Client: How does a nanobody hold a helical surface where greasy side chains lie among charged ones? The target is an excisionase-family DNA binding domain-containing protein from Actinomycetes.

Target sequence: MERKVMLAPRWYTMAQVAELLGYSVAKVKTLVYSGELRSLKDGGNRRILPQWVDEYVERKAAEPEALELVG

Starting nanobody: QVQLVESGGGSVQAGGSLRLSCAASGRTFSFYAMAWFRQAPGKERENVAVILLSGTITYYAESVKGRFTISRDNAKNTVYLQMNSLKPEDTAVYYCAAGRLVSLSFRDPNTYDYWGQGTQVTVSS

Predicted starting complex, target first:
Amino acid sequence: MERKVMLAPRWYTMAQVAELLGYSVAKVKTLVYSGELRSLKDGGNRRILPQWVDEYVERKAAEPEALELVG
Amino acid sequence: QVQLVESGGGSVQAGGSLRLSCAASGRTFSFYAMAWFRQAPGKERENVAVILLSGTITYYAESVKGRFTISRDNAKNTVYLQMNSLKPEDTAVYYCAAGRLVSLSFRDPNTYDYWGQGTQVTVSS
């Protein structure tokens, strides 16, 4: 039997998004609180769907003189 | 670590179709943008298509737009490239690649951290 299927997470935490984008967690919090990165608040946790990260990245890549993200 | 294995390459006459698959193992599916690149003898490796994390946002090289479709199945950790209306100039080794979103240069091979060994596609006239 080949590799077993690993389930994808239904959402990311802010820490996971920071790792994905090469940002600090503080920067991700700023983006979330400003609404620039869409999220869902669930009690004490924030949940970010993969498509919301994709949409953020697409917007940033389309900006004139877009800055490259630094890891 | 991420391991990528391509399959589905082969020979076909011009106008034909092929479907490439790229199976990923490890921590690959929901944390990586996926891409197909190709390289013909004597040419630089070039981006063919890109698909982001959720599968809803894609980019294509102008030379393949309307003919090729990239898709992903995150439950199966697999990326596909459906190649229709193939032309002799599509002949190349096709590579699957995975990268994180730390760079906005999705067509640049340096954005991608993991690569498969490639699968040959040959289109005869």

Consultant: It has to cover leucines and valines while accommodating their polar neighbours. Every structure and outcome here is computed, and none is measured. Numbering runs sequentially along each chain, without an antibody scheme.

Client: The first trial is S30D, in CDR1.

Consultant: It is predicted to be beneficial and becomes the running best. Aspartate keeps serine's backbone hydrogen bond to target Y12 and adds packing and a salt bridge with target R10, the likely source of the gain.

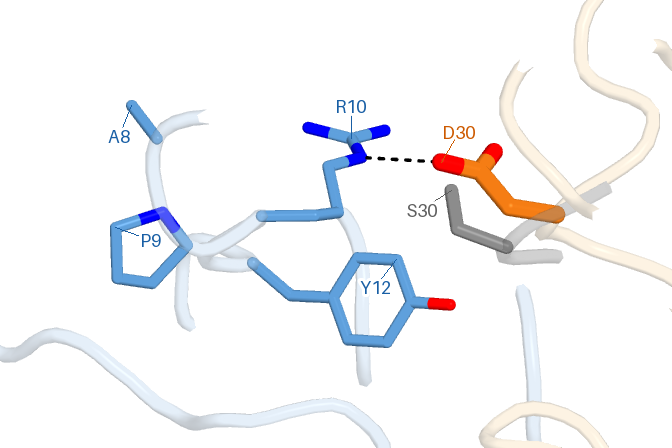
S30D beside target R10 and Y12, with the old side chain gray, the new one orange and target residues blue. The close-ups each come from a single predicted structure, whose polar contacts are dashed; the text goes by what most predictions agree on, which may be fewer bonds.

Client: What about F31M+S105K+F106L?

Consultant: A better predicted binder, so all three carry forward. Flexible M31 still lies against target Y12, E19 and L20. In CDR3, K105 gains a salt bridge with target E68, while L106 only grazes target V57, where phenylalanine packed. The credit can't be divided.

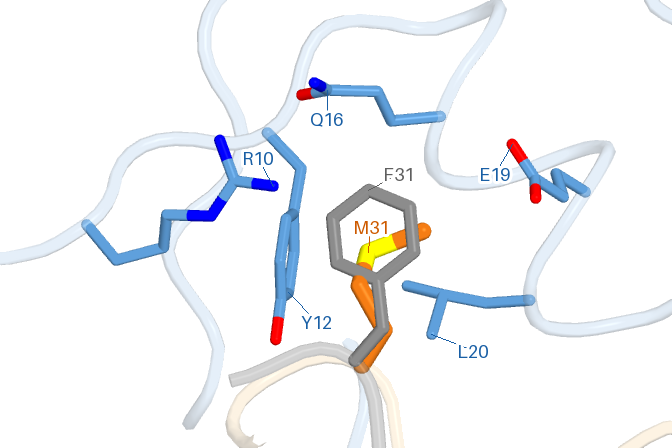
F31M with target Y12, Q16, E19 and L20.

Client: Next, S54V+V102D+T111N?

Consultant: A large predicted loss. In CDR2, V54 keeps serine's packing on target P50 and Q51 and its backbone bond to target D54, but loses the hydroxyl's bond. In CDR3, position 102 still only brushes the target and 111 has no steady contact. Binder M31, I57 and K105 each lose some packing.

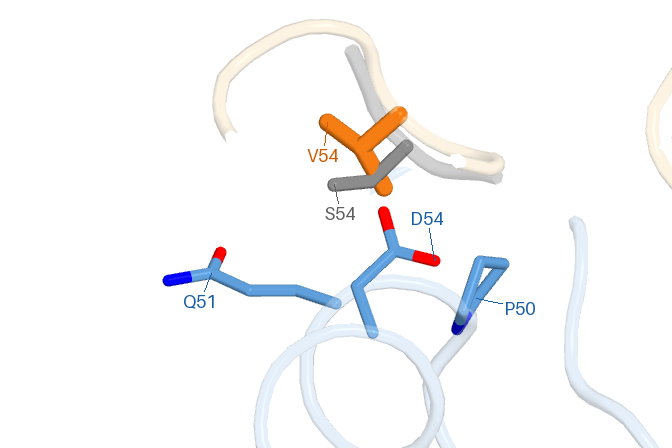
S54V with target P50, Q51 and D54.

Client: And S54V+V102D+L104Q?

Consultant: The modelled interaction gets stronger, making this the running best. Q104 trades leucine's packing for a hydrogen bond to the target's K60 backbone, and binder S103 settles against target V57, K60 and A61, although I57 and K105 again lose packing. With two edits shared, the contrast with the previous trial points to L104Q helping, T111N hurting, or both.

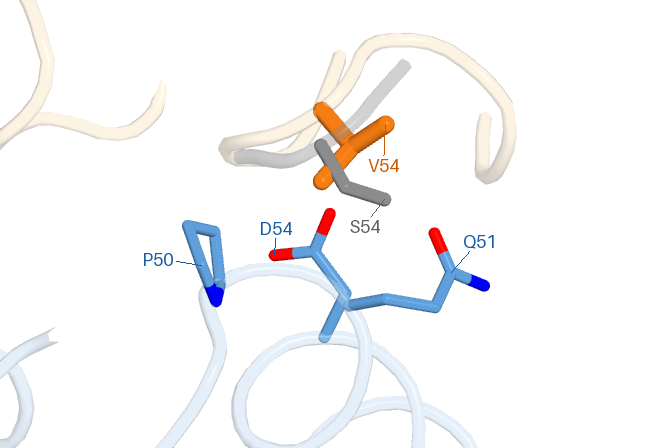
S54V beside target P50, Q51 and D54.

Client: How does M31F+V54G+L101P fare?

Consultant: It is predicted to be strongly deleterious, with no reliable pose. In the running best, L101 of CDR3 packs on target V57 and bonds backbone to backbone with target L20. Proline lacks an amide hydrogen and may disrupt that pairing, though the other edits could contribute.

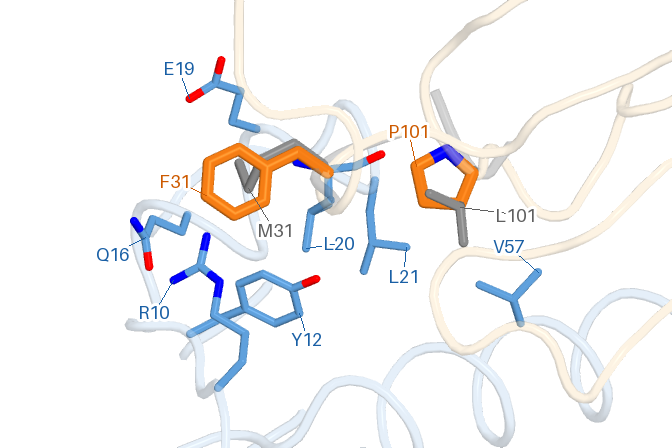
M31F and L101P overlaid on the earlier pose, near target Y12, L20 and V57.

Client: M31Q+Y59H+L106K?

Consultant: A far poorer predicted binder, with no trustworthy placement. Binder Y59 is peripheral, but M31 covers target Y12 and L20, and L106 now rests on target V57. Polar replacements plausibly suit those greasy spots badly.

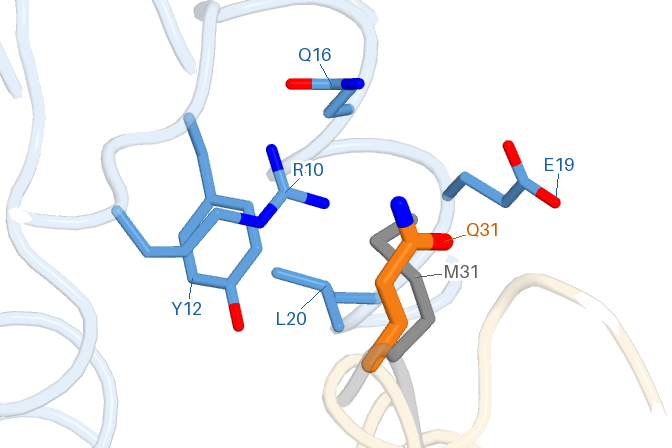
M31Q overlaid on the earlier pose, near target Y12, Q16, E19 and L20.

Client: What happens with M31G+T56S+T111D?

Consultant: The modelled interaction gets much weaker, and the pose is uncertain. Neither threonine has steady target contact, whereas glycine removes all of M31's side-chain packing. That is a possible cause, but it isn't isolated.

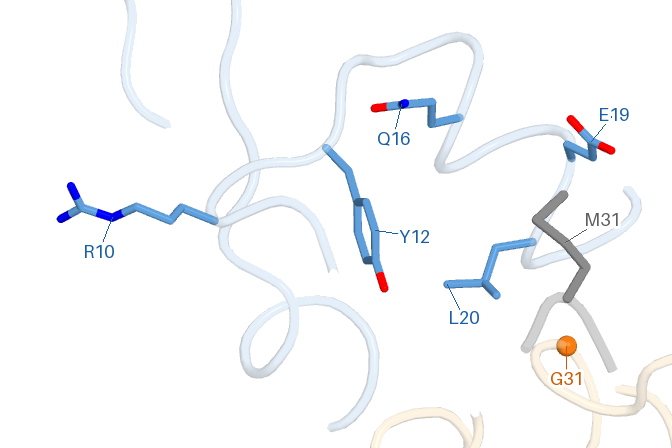
M31G with target Y12, Q16, E19 and L20.

Client: L53F+I57L+L101G?

Consultant: A large predicted loss, without a dependable pose. In CDR2, L53 nestles among target Y12, L20, V53 and D54, where a ring may not fit. Leucine reshapes the side chain lying on target D54 and E58, and G101 has none to offer target V57.

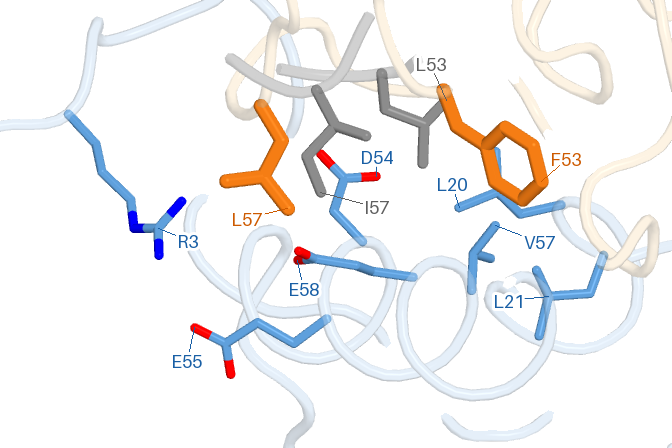
L53F and I57L with target L20, D54, V57 and E58.

Client: What does T56S do alone?

Consultant: It is predicted to be strongly deleterious. Neither residue steadily touches the target, yet Q104's hydrogen bond and some packing by binder M31 and L106 disappear. Local contacts don't explain this; threonine's branching may support CDR2's shape. The earlier M31G combination therefore can't be blamed on glycine alone.

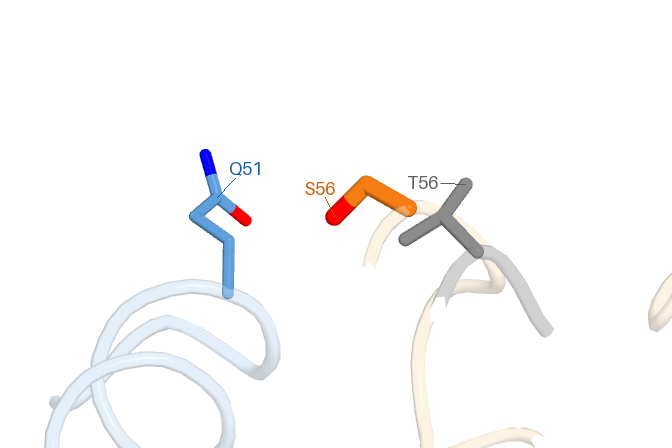
T56S with target Q51.

Client: And the neighbouring G55S?

Consultant: A much poorer predicted binder. Glycine skims target D54, and serine makes no steady contact. Binder D30 gains packing on target R10 while L106 leaves target V57. These small shifts explain little, so perhaps the turn needs glycine's backbone freedom.

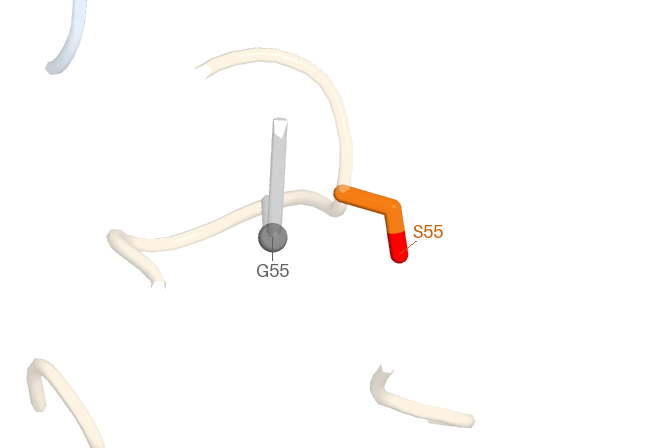
G55S, with no target residue close enough to draw.

Client: M31F+V54G+Q104L?

Consultant: The modelled interaction weakens greatly. F31 reaches target Y12 and Q16 but not E19 or L20. G54 keeps its backbone bond but gives up target P50 and Q51. L104 packs on target K60 and L69 instead of hydrogen bonding, and binder S103 loses its packing. So the similar proline-containing variant may have suffered from more than proline.

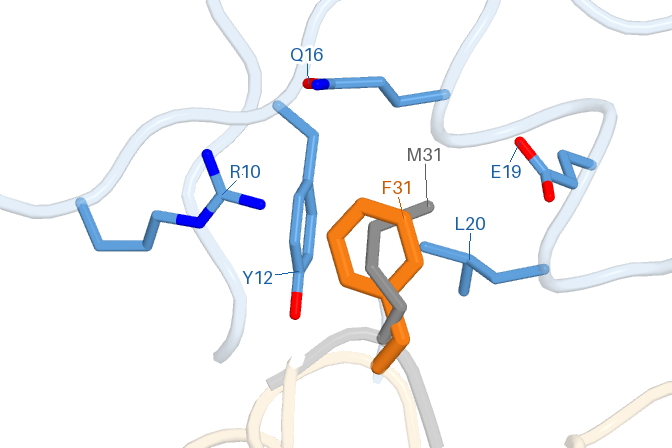
M31F with target Y12, Q16, E19 and L20.

Client: What of L53I+T56Y+S103K?

Consultant: A large predicted loss, with a shifted pose. I53 packs on target L21 in place of leucine's cluster, and K103 hardly reaches target A61. Y56 gains hydrogen bonds to target Q51 and D54, but binder D30 and M31 lose target Y12, and the salt bridge to target R10 breaks. The new contacts apparently don't repay the old.

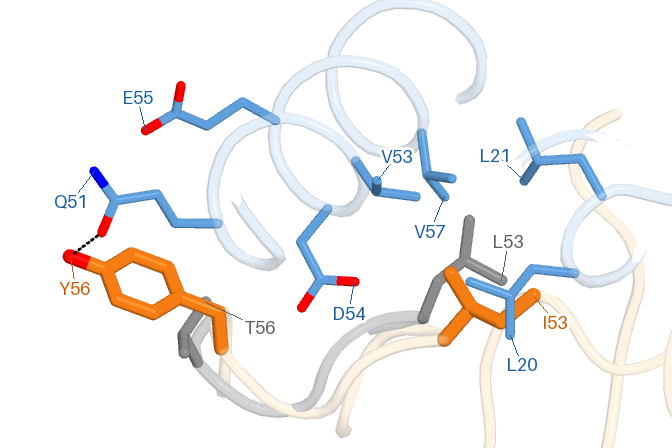
L53I and T56Y, with the old binder overlaid on the new pose, near target L21, Q51 and D54.

Client: L53S+G55L+L101S?

Consultant: Strongly deleterious in the prediction, with no convincing pose. Two packing leucines become small and polar, probably leaving the target's hydrophobic surface uncovered, and the CDR2 glycine goes too.

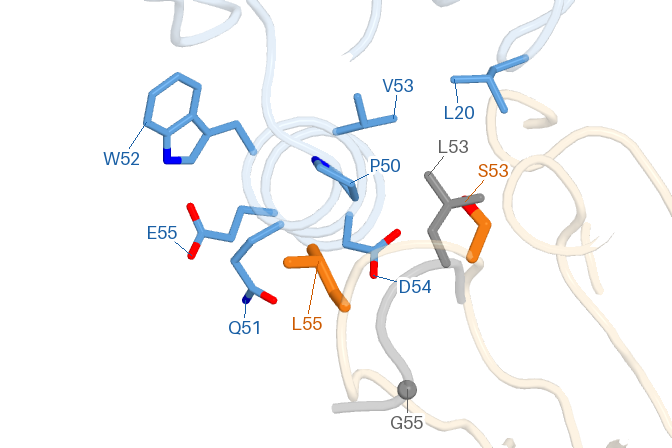
L53S and G55L overlaid on the earlier pose, near target L20, V53 and D54.

Client: How about D30K+I57Q+Y59F?

Consultant: A far poorer predicted binder, and its placement is unresolved. Lysine would put a positive charge beside target R10, replacing the salt bridge with likely repulsion. Binder I57's packing is also at risk, while Y59 had little contact to lose.

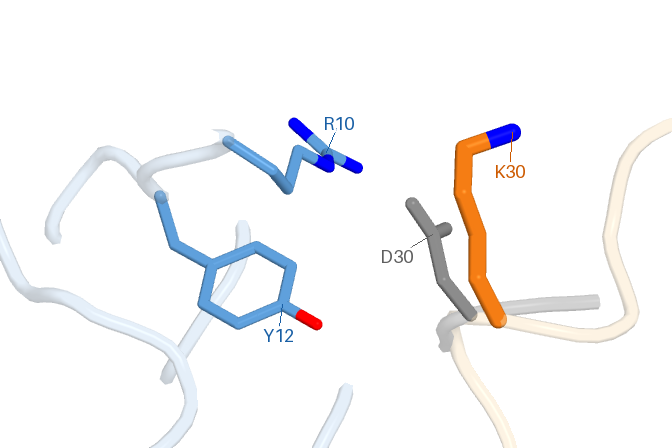
D30K overlaid on the earlier pose, near target R10 and Y12.

Client: I57R by itself?

Consultant: The modelled interaction gets far weaker, leaving no reliable pose. Arginine looks complementary to target D54 and E58, but isoleucine packs against those residues. Its compact, branched shape seems to matter more than an opposite charge.

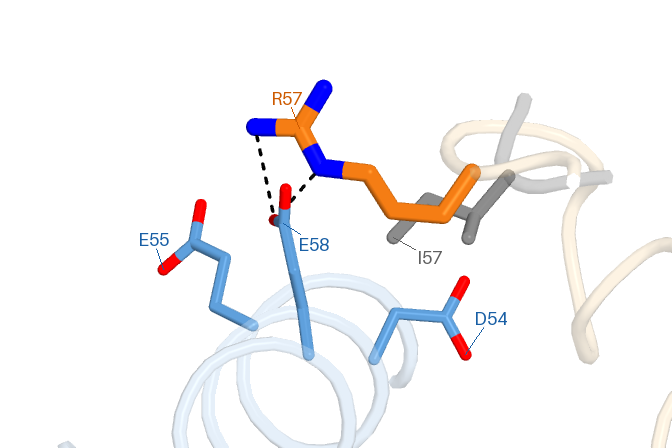
I57R with target D54, E55 and E58.

Client: And L52G?

Consultant: Another large predicted loss, with the pose in doubt. In CDR2, L52 lies on target D54 and V57. Glycine removes that packing and may also loosen the loop.

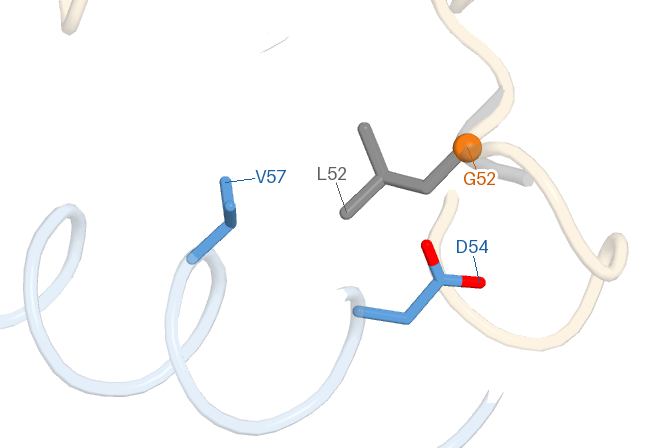
L52G overlaid on the earlier pose, near target D54 and V57.

Client: D30I+R100L+S103D?

Consultant: It is predicted to be strongly deleterious and yields no credible pose. Isoleucine can't form a salt bridge with target R10, and aspartate brings charge to where S103 fits against target V57 and A61. R100, in CDR3, only skirts the target, so its part is unclear.

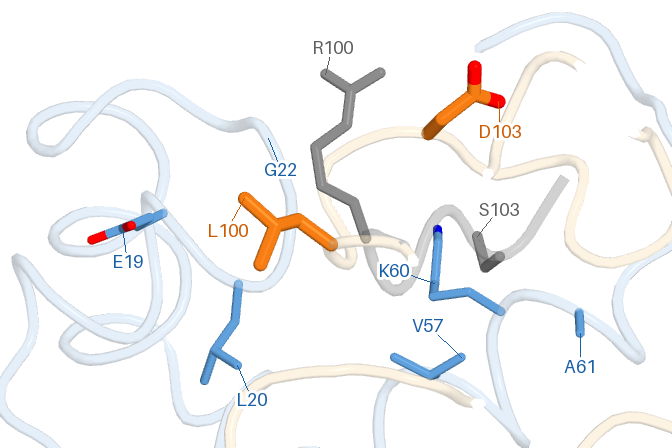
S103D and R100L overlaid on the earlier pose, near target L20, V57, K60 and A61.

Client: M31W+L53R+G55R?

Consultant: A much poorer predicted binder, again without a dependable placement. All three side chains grow, which may crowd the interface, and R53 would carry charge into the patch around target Y12, L20 and V53.

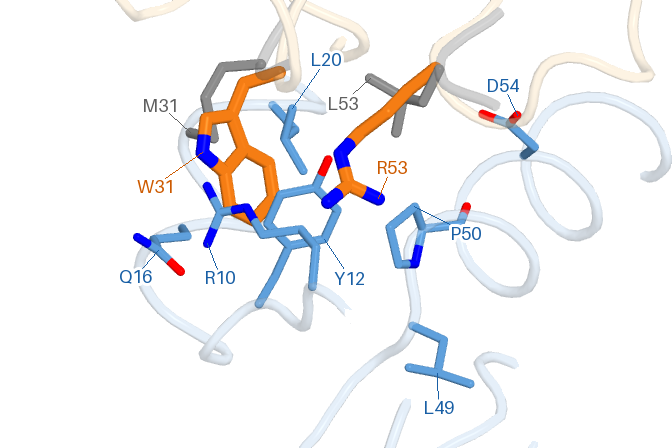
L53R and M31W overlaid on the earlier pose, near target Y12, L20 and D54.

Client: Which design is best overall?

Consultant: The one from the fourth trial, carrying S30D+F31M+S54V+V102D+L104Q+S105K+F106L. It is a far better predicted binder than the start, with a confidently modelled interface.

Final sequence: QVQLVESGGGSVQAGGSLRLSCAASGRTFDMYAMAWFRQAPGKERENVAVILLVGTITYYAESVKGRFTISRDNAKNTVYLQMNSLKPEDTAVYYCAAGRLDSQKLRDPNTYDYWGQGTQVTVSS

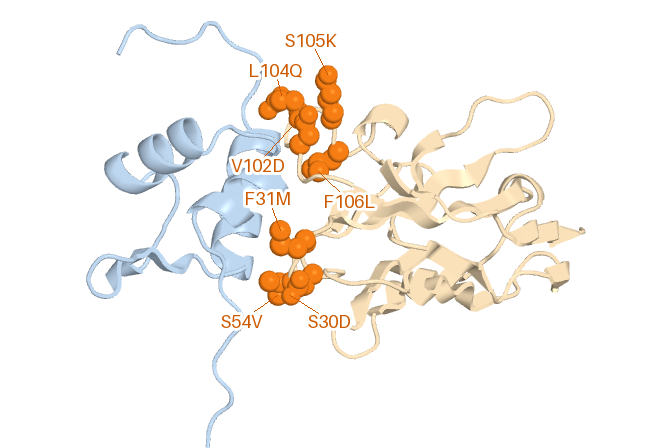
The final complex, target pale blue and binder pale orange, with side chains that differ from the start as orange spheres.

Client: So what does this target want?

Consultant: The predictions favor an acidic residue at binder position 30, facing target R10, and moderately sized hydrophobic side chains at the core: M31 and L53 over target Y12 and L20, L52, L101 and L106 on target V57, and I57 against target D54 and E58. Backbone hydrogen bonds tie binder L53 and V54 to target D54, and binder L101 to target L20. Small S103 and polar Q104 suit the area around target K60.

They disfavor arginine at binder 57, glycine at 52, and serine in place of G55 or T56, although those two scarcely meet the target. Adding charge or bulk to the core, or stripping its side chains, also looks unfavorable, but that evidence comes mostly from combined edits.